Nanobody design against a Flavobacterium heavy-metal-associated domain-containing protein

The target was a heavy-metal-associated domain-containing protein from Flavobacterium.

Target sequence: MKKVFVFKTSVKTNRQIKFASKILAAIDSVLRVDFDPEDCDRIVRVESNKEIATKVINLFRANGLNCEELV

Starting nanobody, numbered sequentially along the chain: DVQLVESGGGLVQPGGSLRLSCAASGFPLRDATTGWFRQAPGKEREFIGAITPGSDSPFYAVSEKGRFTISRDNSKNTLYLQMNSLRPEDTAVYYCAAYIPPRNRYTHRRYWGQGTLVTVSS

Computed backbone of the complex, before any changes:
Amino acid sequence: MKKVFVFKTSVKTNRQIKFASKILAAIDSVLRVDFDPEDCDRIVRVESNKEIATKVINLFRANGLNCEELV
Amino acid sequence: DVQLVESGGGLVQPGGSLRLSCAASGFPLRDATTGWFRQAPGKEREFIGAITPGSDSPFYAVSEKGRFTISRDNSKNTLYLQMNSLRPEDTAVYYCAAYIPPRNRYTHRRYWGQGTLVTVSS
């Protein structure tokens, strides 16, 4: 079953969006990514059929991006 | 119609080389992050590496070190995986994948090829 995971992040600029998309490309279960850098929380929405929230958080933080799941 | 078609898989001896191709249609490769994954029998699919739009420099999974080279030919709309010094543990189905931002730079959608089998056997 597909689920959308929602994250508060530090992703704002076009360069940061390209970088975040690049590192998320390495996760095979990521089906779709939507960026909302104009949101006050700079939301990133990730669609996946697996429980990937911890993997996304760890990946973002390892690459210098703030990331926490919004539940 | 977005389509990715892998080819070039087959049987190869240990120490050998093989080049895989991924022909893309329905979008220009230069506009997408495109790359390779593989899935060995009984294992989870793992990332090998990819090339981003506007760059000719691929990036690789930390575990991949020097044996595999990714390249992109934008004029043929084809992505390549050159595999050298092959080992039996490289036996897997190899998949081409793309993240395409068709009209909205903020929405990236994942597409997969059908896969091509590589068997490395002594």
């Amino acid at each position: 079953m597909k689920k959308v995971f929602v994250f508060k992040t530090s992703v704002k600029t076009n360069r940061q969006i390209k970088f975040a998309s690049k590192i998320l490309a390495a996760i095979d279960s990521v089906l779709r990514v939507d960026f909302d850098p104009e949101d006050c929380d700079r939301i990133v929405r990730v669609e996946s059929n697996k429980e990937i929230a911890t993997k996304v958080i760890n990946l973002f933080r390892a690459n210098g991006l703030n990331c926490e799941e919004l539940v | 119609d977005v389509q990715l078609v892998e080819s070039g898989g087959g049987l190869v001896q240990p120490g050998g080389s093989l080049r895989l191709s991924c022909a893309a249609s329905g979008f220009p490769l230069r506009d997408a992050t495109t790359g390779w994954f593989r899935q060995a029998p009984g294992k989870e699919r793992e990332f090998i590496g990819a090339i981003t739009p506007g760059s000719d420099s691929p990036f690789y999974a930390v575990s991949e070190k020097g044996r595999f080279t990714i390249s992109r030919d934008n004029s043929k709309n084809t992505l390549y995986l050159q595999m050298n010094s092959l080992r039996p543990e490289d036996t897997a189905v190899y998949y081409c994948a793309a993240y395409i931002p068709p009209r909205n730079r903020y929405t990236h959608r994942r597409y997969w090829g059908q896969g091509t089998l590589v068997t490395v056997s002594s």

All structures and changes in binding were predicted by computer, not measured in the laboratory.

1. The first design introduced R105T+Y106M into the binder's CDR3. R105 had hydrogen-bonded to target N14, and Y106 had rested against target I17, F35 and P37. Predicted affinity turned out essentially unchanged, and the starting design was retained. T105 lost the N14 contact, while M106 kept the tyrosine's partners and its backbone hydrogen bond to target F35, suggesting that the N14 bond was dispensable.

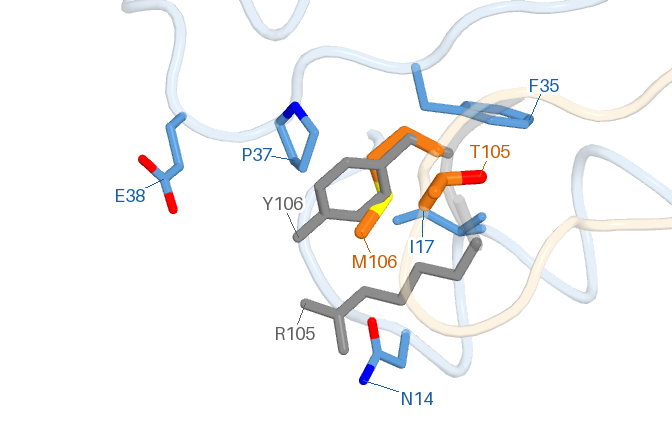
Y106M and R105T near target N14, I17, F35 and P37, with old side chains gray, new ones orange and target residues blue. Throughout, dashed lines are the polar contacts of just the one model drawn; the text follows the consensus of the predictions, so the two can differ.

2. Y99L+H108F also altered CDR3. Y99 had touched target A25 and hydrogen-bonded to the V30 backbone, while H108 had bonded to target S21 and the V33 backbone. With these mutations installed, the nanobody was predicted to be a far superior binder and became the best design so far. L99 met target S21 and A25, while F108 kept the backbone bond and nestled among target I17, S21 and F35. Binder T33 and R110 also gained contacts. Better burial of nonpolar surface probably helped, though neither mutation was tested alone.

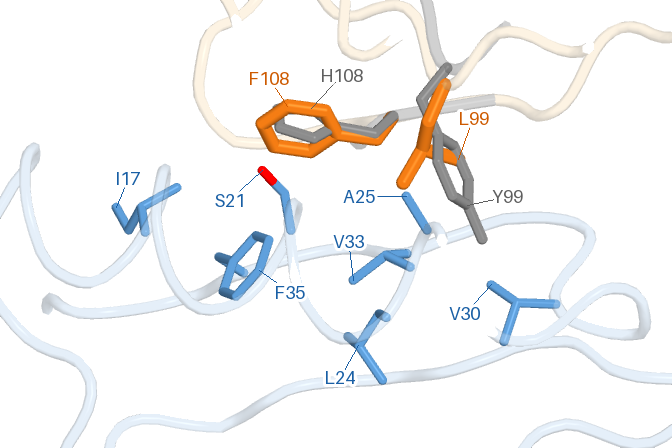
H108F and Y99L near target I17, S21, A25, V30 and F35.

3. T107I+R110K replaced two polar CDR3 residues. T107 had hydrogen-bonded to target D34, and R110 to the target backbone at A25, I27, V30 and L31. The prediction marked this as probably a much worse binder. I107 could not bond to target D34, and K110 kept only the I27 and L31 bonds. Lysine lacks arginine's broad array of hydrogen-bond donors, but either mutation could have been costly.

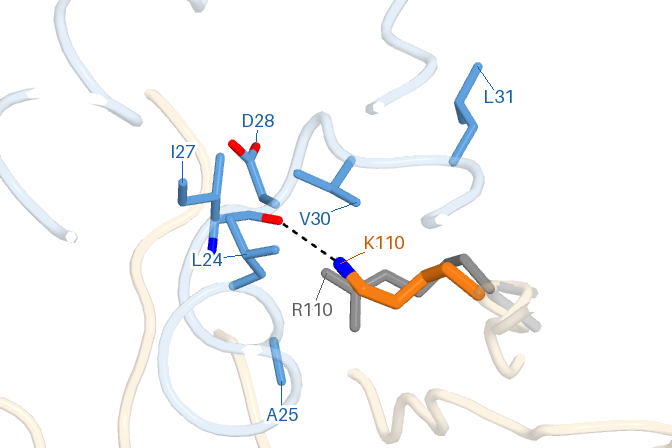
R110K near target A25, I27, V30 and L31.

4. R105L+Y106W changed the residues lying against target N14 and against I17, F35 and P37, respectively. Compared with the best design so far, its predicted binding was judged far worse. L105 only grazed target I17, while W106 retained the tyrosine's contacts. Tryptophan may have been too bulky, but the contacts did not explain so large a loss.

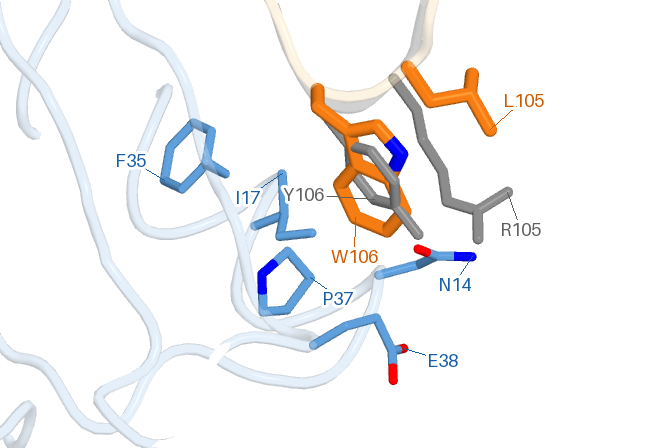
Y106W and R105L near target N14, I17, F35 and P37.

5. T52W+T107H enlarged two threonines: T52 in CDR2 had touched target K22, and T107 had bonded to target D34. In their presence, modelled binding appeared diminished. W52 additionally reached target F19, and H107 still bonded to D34. With no partner lost, the cause was unclear, although either ring may have fitted awkwardly.

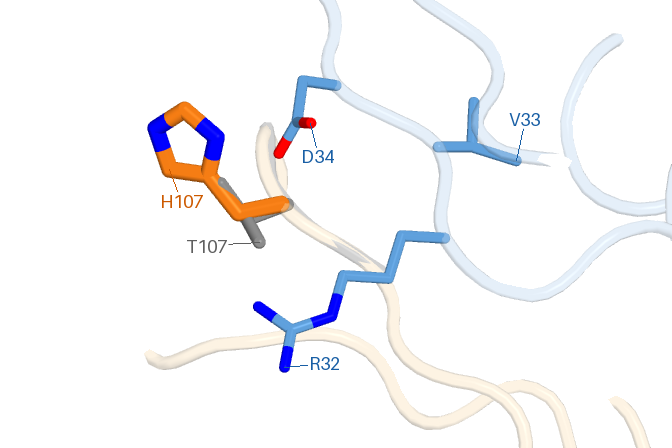
T107H near target R32, V33 and D34.

6. L99F+R105K+T107I+R110K combined the mutations of design 3 with changes at L99, which had touched target S21 and A25, and R105, beside target N14. Computed affinity turned out lower. F99 added target V30 and V33, and K110 this time preserved arginine's hydrogen bonds, perhaps explaining a milder loss than in design 3. Both designs lacked the bond to target D34 and the packing of binder positions 33 and 110 against target A25.

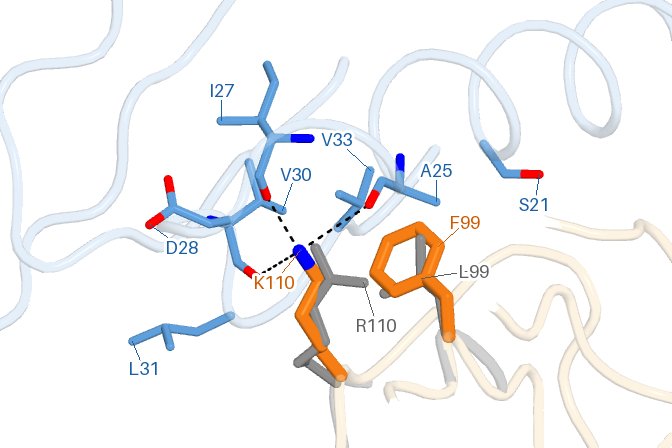
R110K and L99F near target S21, A25, I27, V30 and V33.

7. T33I+L99K altered two residues touching target A25, one in CDR1 and one in CDR3. With the pair installed, the nanobody was predicted to be a far inferior binder. No reliable bound arrangement emerged, so new contacts could not be assigned. Burying a charged lysine in leucine's largely nonpolar site was a plausible cause.

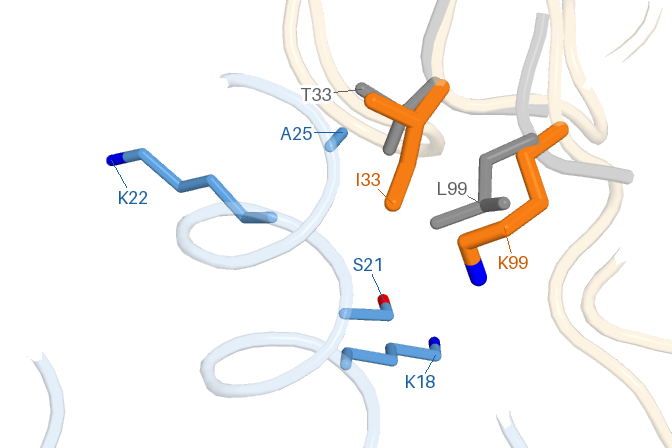
L99K and T33I, laid onto the earlier design's pose, near target S21, K22 and A25.

8. L29V+F108W changed L29 in CDR1, which had no lasting target contact, and F108, seated among target I17, S21 and F35. This was predicted to be a worse binder. V29 stayed out of contact, while W108 kept its backbone bond but lost target I17, suggesting that the larger ring suited this site less well.

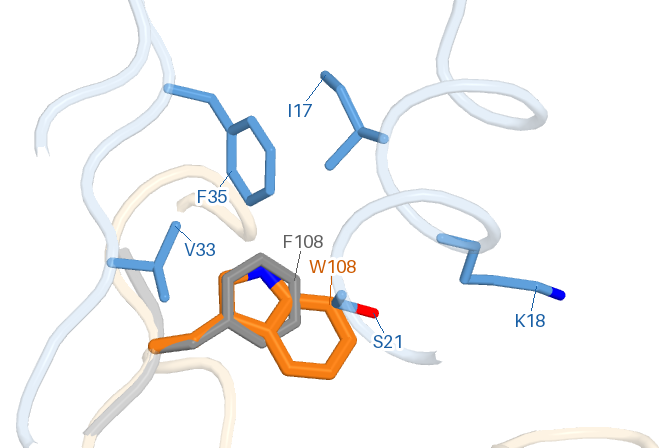
F108W near target I17, S21, V33 and F35.

9. F59L+L99I+Y106G+F108H changed F59 in CDR2, which had touched target K22, and three CDR3 residues covering target I17, S21, A25, F35 and P37. Against the best design so far, its computed binding was judged worse. L59 added target I23, but I99 and H108 missed target S21, and G106 gave up the tyrosine's packing and backbone bond. Reduced nonpolar coverage and a more flexible loop probably contributed.

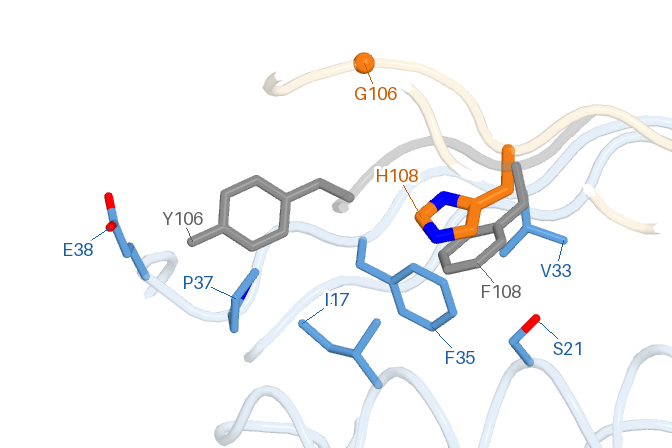
F108H and Y106G near target I17, S21, F35 and P37.

10. F59W+R105Q+F108W+R110L replaced the partners of target K22, N14, the I17 and F35 patch, and the backbone between A25 and L31, respectively. In their presence, predicted binding appeared greatly diminished. The nanobody could not be placed reliably on the target. Leucine cannot supply arginine's side-chain hydrogen bonds, a likely liability, though the four effects could not be separated.

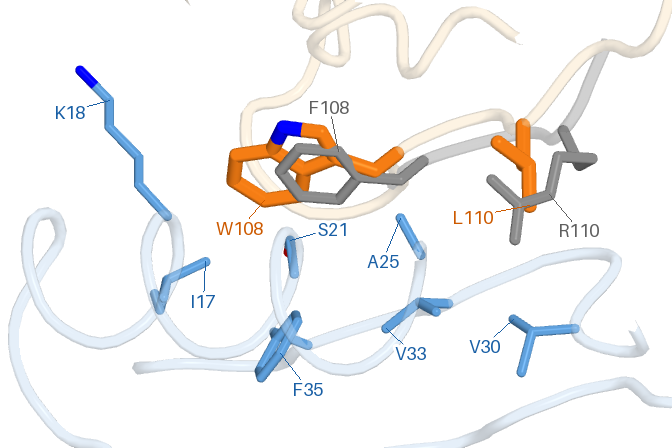
F108W and R110L near target I17, S21, A25, V30 and F35.

11. T33I+P102L changed T33, beside target A25, and P102, a CDR3 residue without a stable target partner. Predicted affinity turned out higher, making this the best design so far. I33 spanned target S21 and A25, binder L99 relinquished S21, and L102 made no lasting contact. Fuller packing on the target helix or altered loop geometry could have helped. The result also pointed to L99K as the likelier problem in design 7.

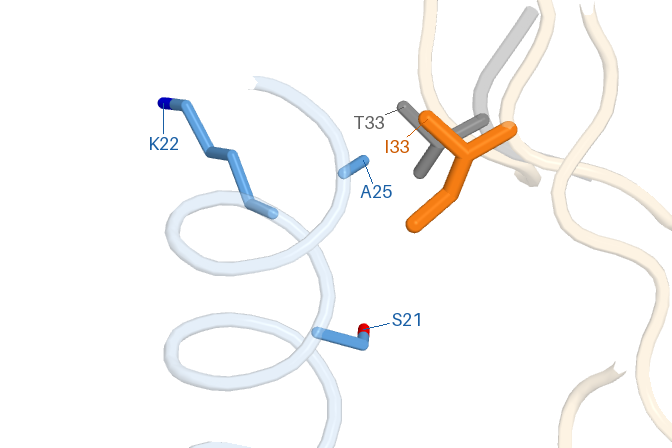
T33I near target S21, K22 and A25.

12. T52M+S55E altered CDR2, where T52 had touched target K22 and S55 had no persistent partner. With both installed, the nanobody was predicted to be a roughly equivalent binder, and neither was kept. M52 reached target K18 and E55 formed a salt bridge with it, but binder F108 lost target I17. The changes may have cancelled, and exposed salt bridges often add little because water competes for the charges.

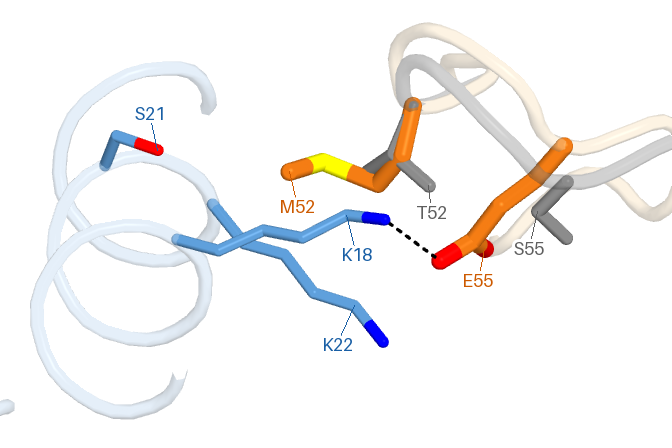
T52M and S55E near target K18, S21 and K22.

13. R30I+S57T changed residues in CDR1 and CDR2 that had not steadily engaged the target. The prediction indicated a probably neutral change, which was not adopted. Neither replacement gained a lasting contact, consistent with positions outside the interface.

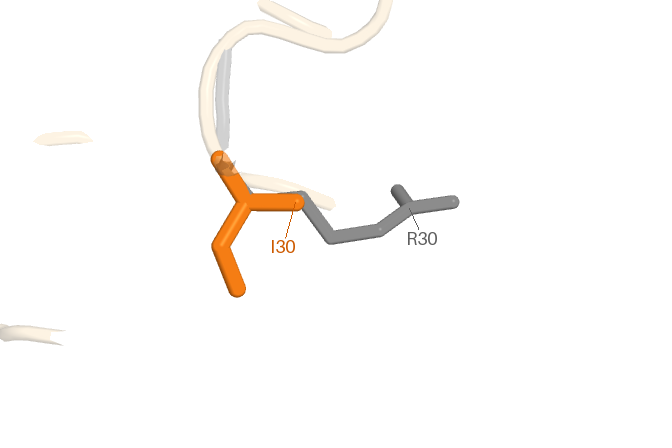
R30I, with no target residue close enough to be drawn.

14. I33V+T52I altered I33, against target S21 and A25, and T52, against target K22. Its predicted binding was judged about equal to that of the best design so far, which was retained. V33 kept both partners and I52 added target K18, suggesting that these sites tolerated modest aliphatic substitutions.

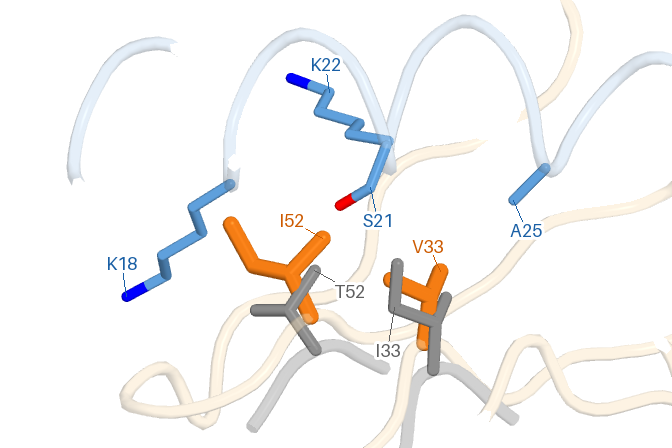
I33V and T52I near target K18, S21, K22 and A25.

15. T52M+D56T+P101Q+R103P changed CDR2 and CDR3 residues, of which only T52 had a steady partner, target K22. In their presence, modelled binding appeared enhanced, and this became the best design so far. M52 lay along target K18 and K22, while the others remained without stable contacts. Because T52M had also featured in the neutral design 12, that contact alone did not clearly explain the gain; loop shape may have mattered.

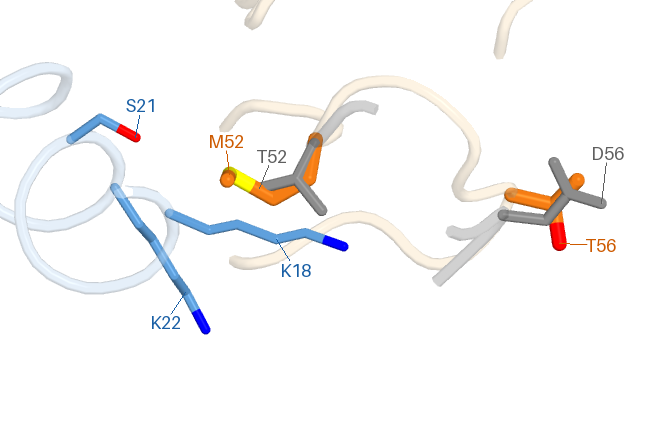
T52M and D56T near target K18, S21 and K22.

16. F59L+T107S shrank F59, beside target K22, and T107, which had touched target R32 and D34 and hydrogen-bonded to the latter. Computed affinity turned out lower. L59 still touched target K22, and S107 kept the hydrogen bond but lost the packing, while binder M52 lost target K18. Threonine's methyl group, the aromatic ring at 59, or both probably supported the fit.

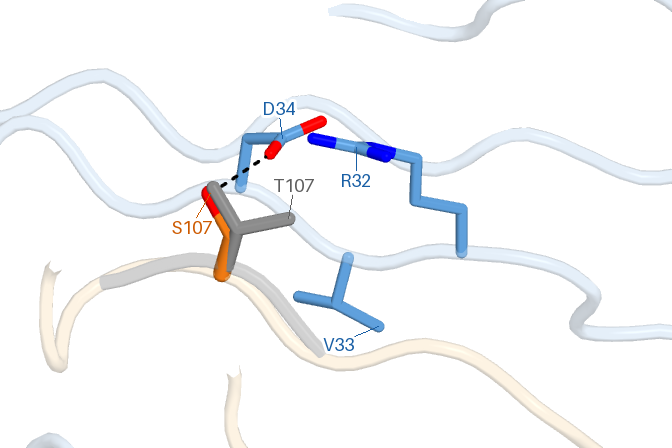
T107S near target R32, V33 and D34.

Design 15 was the best overall, with a confidently modelled interface and far better predicted binding than the start. It carried Y99L+H108F, T33I+P102L and T52M+D56T+P101Q+R103P.

Final sequence: DVQLVESGGGLVQPGGSLRLSCAASGFPLRDAITGWFRQAPGKEREFIGAIMPGSTSPFYAVSEKGRFTISRDNSKNTLYLQMNSLRPEDTAVYYCAALIQLPNRYTFRRYWGQGTLVTVSS

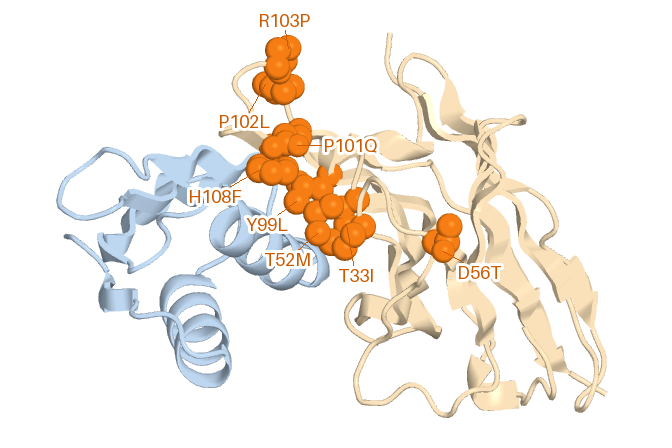
The whole final complex, with the target pale blue, the binder pale orange and side chains that differ from the start as orange spheres.

The predictions favored a CDR3 running alongside the target's strand, with binder positions 106, 108 and 110 forming backbone hydrogen bonds to target F35, V33 and L31. On the binder, the favored side chains were tyrosine at 106 (methionine appeared tolerable) and phenylalanine at 108 to cover target I17 and F35, threonine at 107 to both touch and bond to target D34, and arginine at 110 to engage the target backbone from A25 to V30.

Against the target helix, they favored aliphatic residues at binder positions 33 and 99 near target A25, with binder M52 and F59 along target K22. Framework residues F37, R45, F47 and W112 covered target A26 and D28 but were never varied. Designs were disfavored when they placed lysine at binder position 99, glycine at 106, leucine at 59 or tryptophan at 52, 59, 106 or 108, or replaced T107 or R110. Since mutations always came in groups, these individual preferences remained inferences.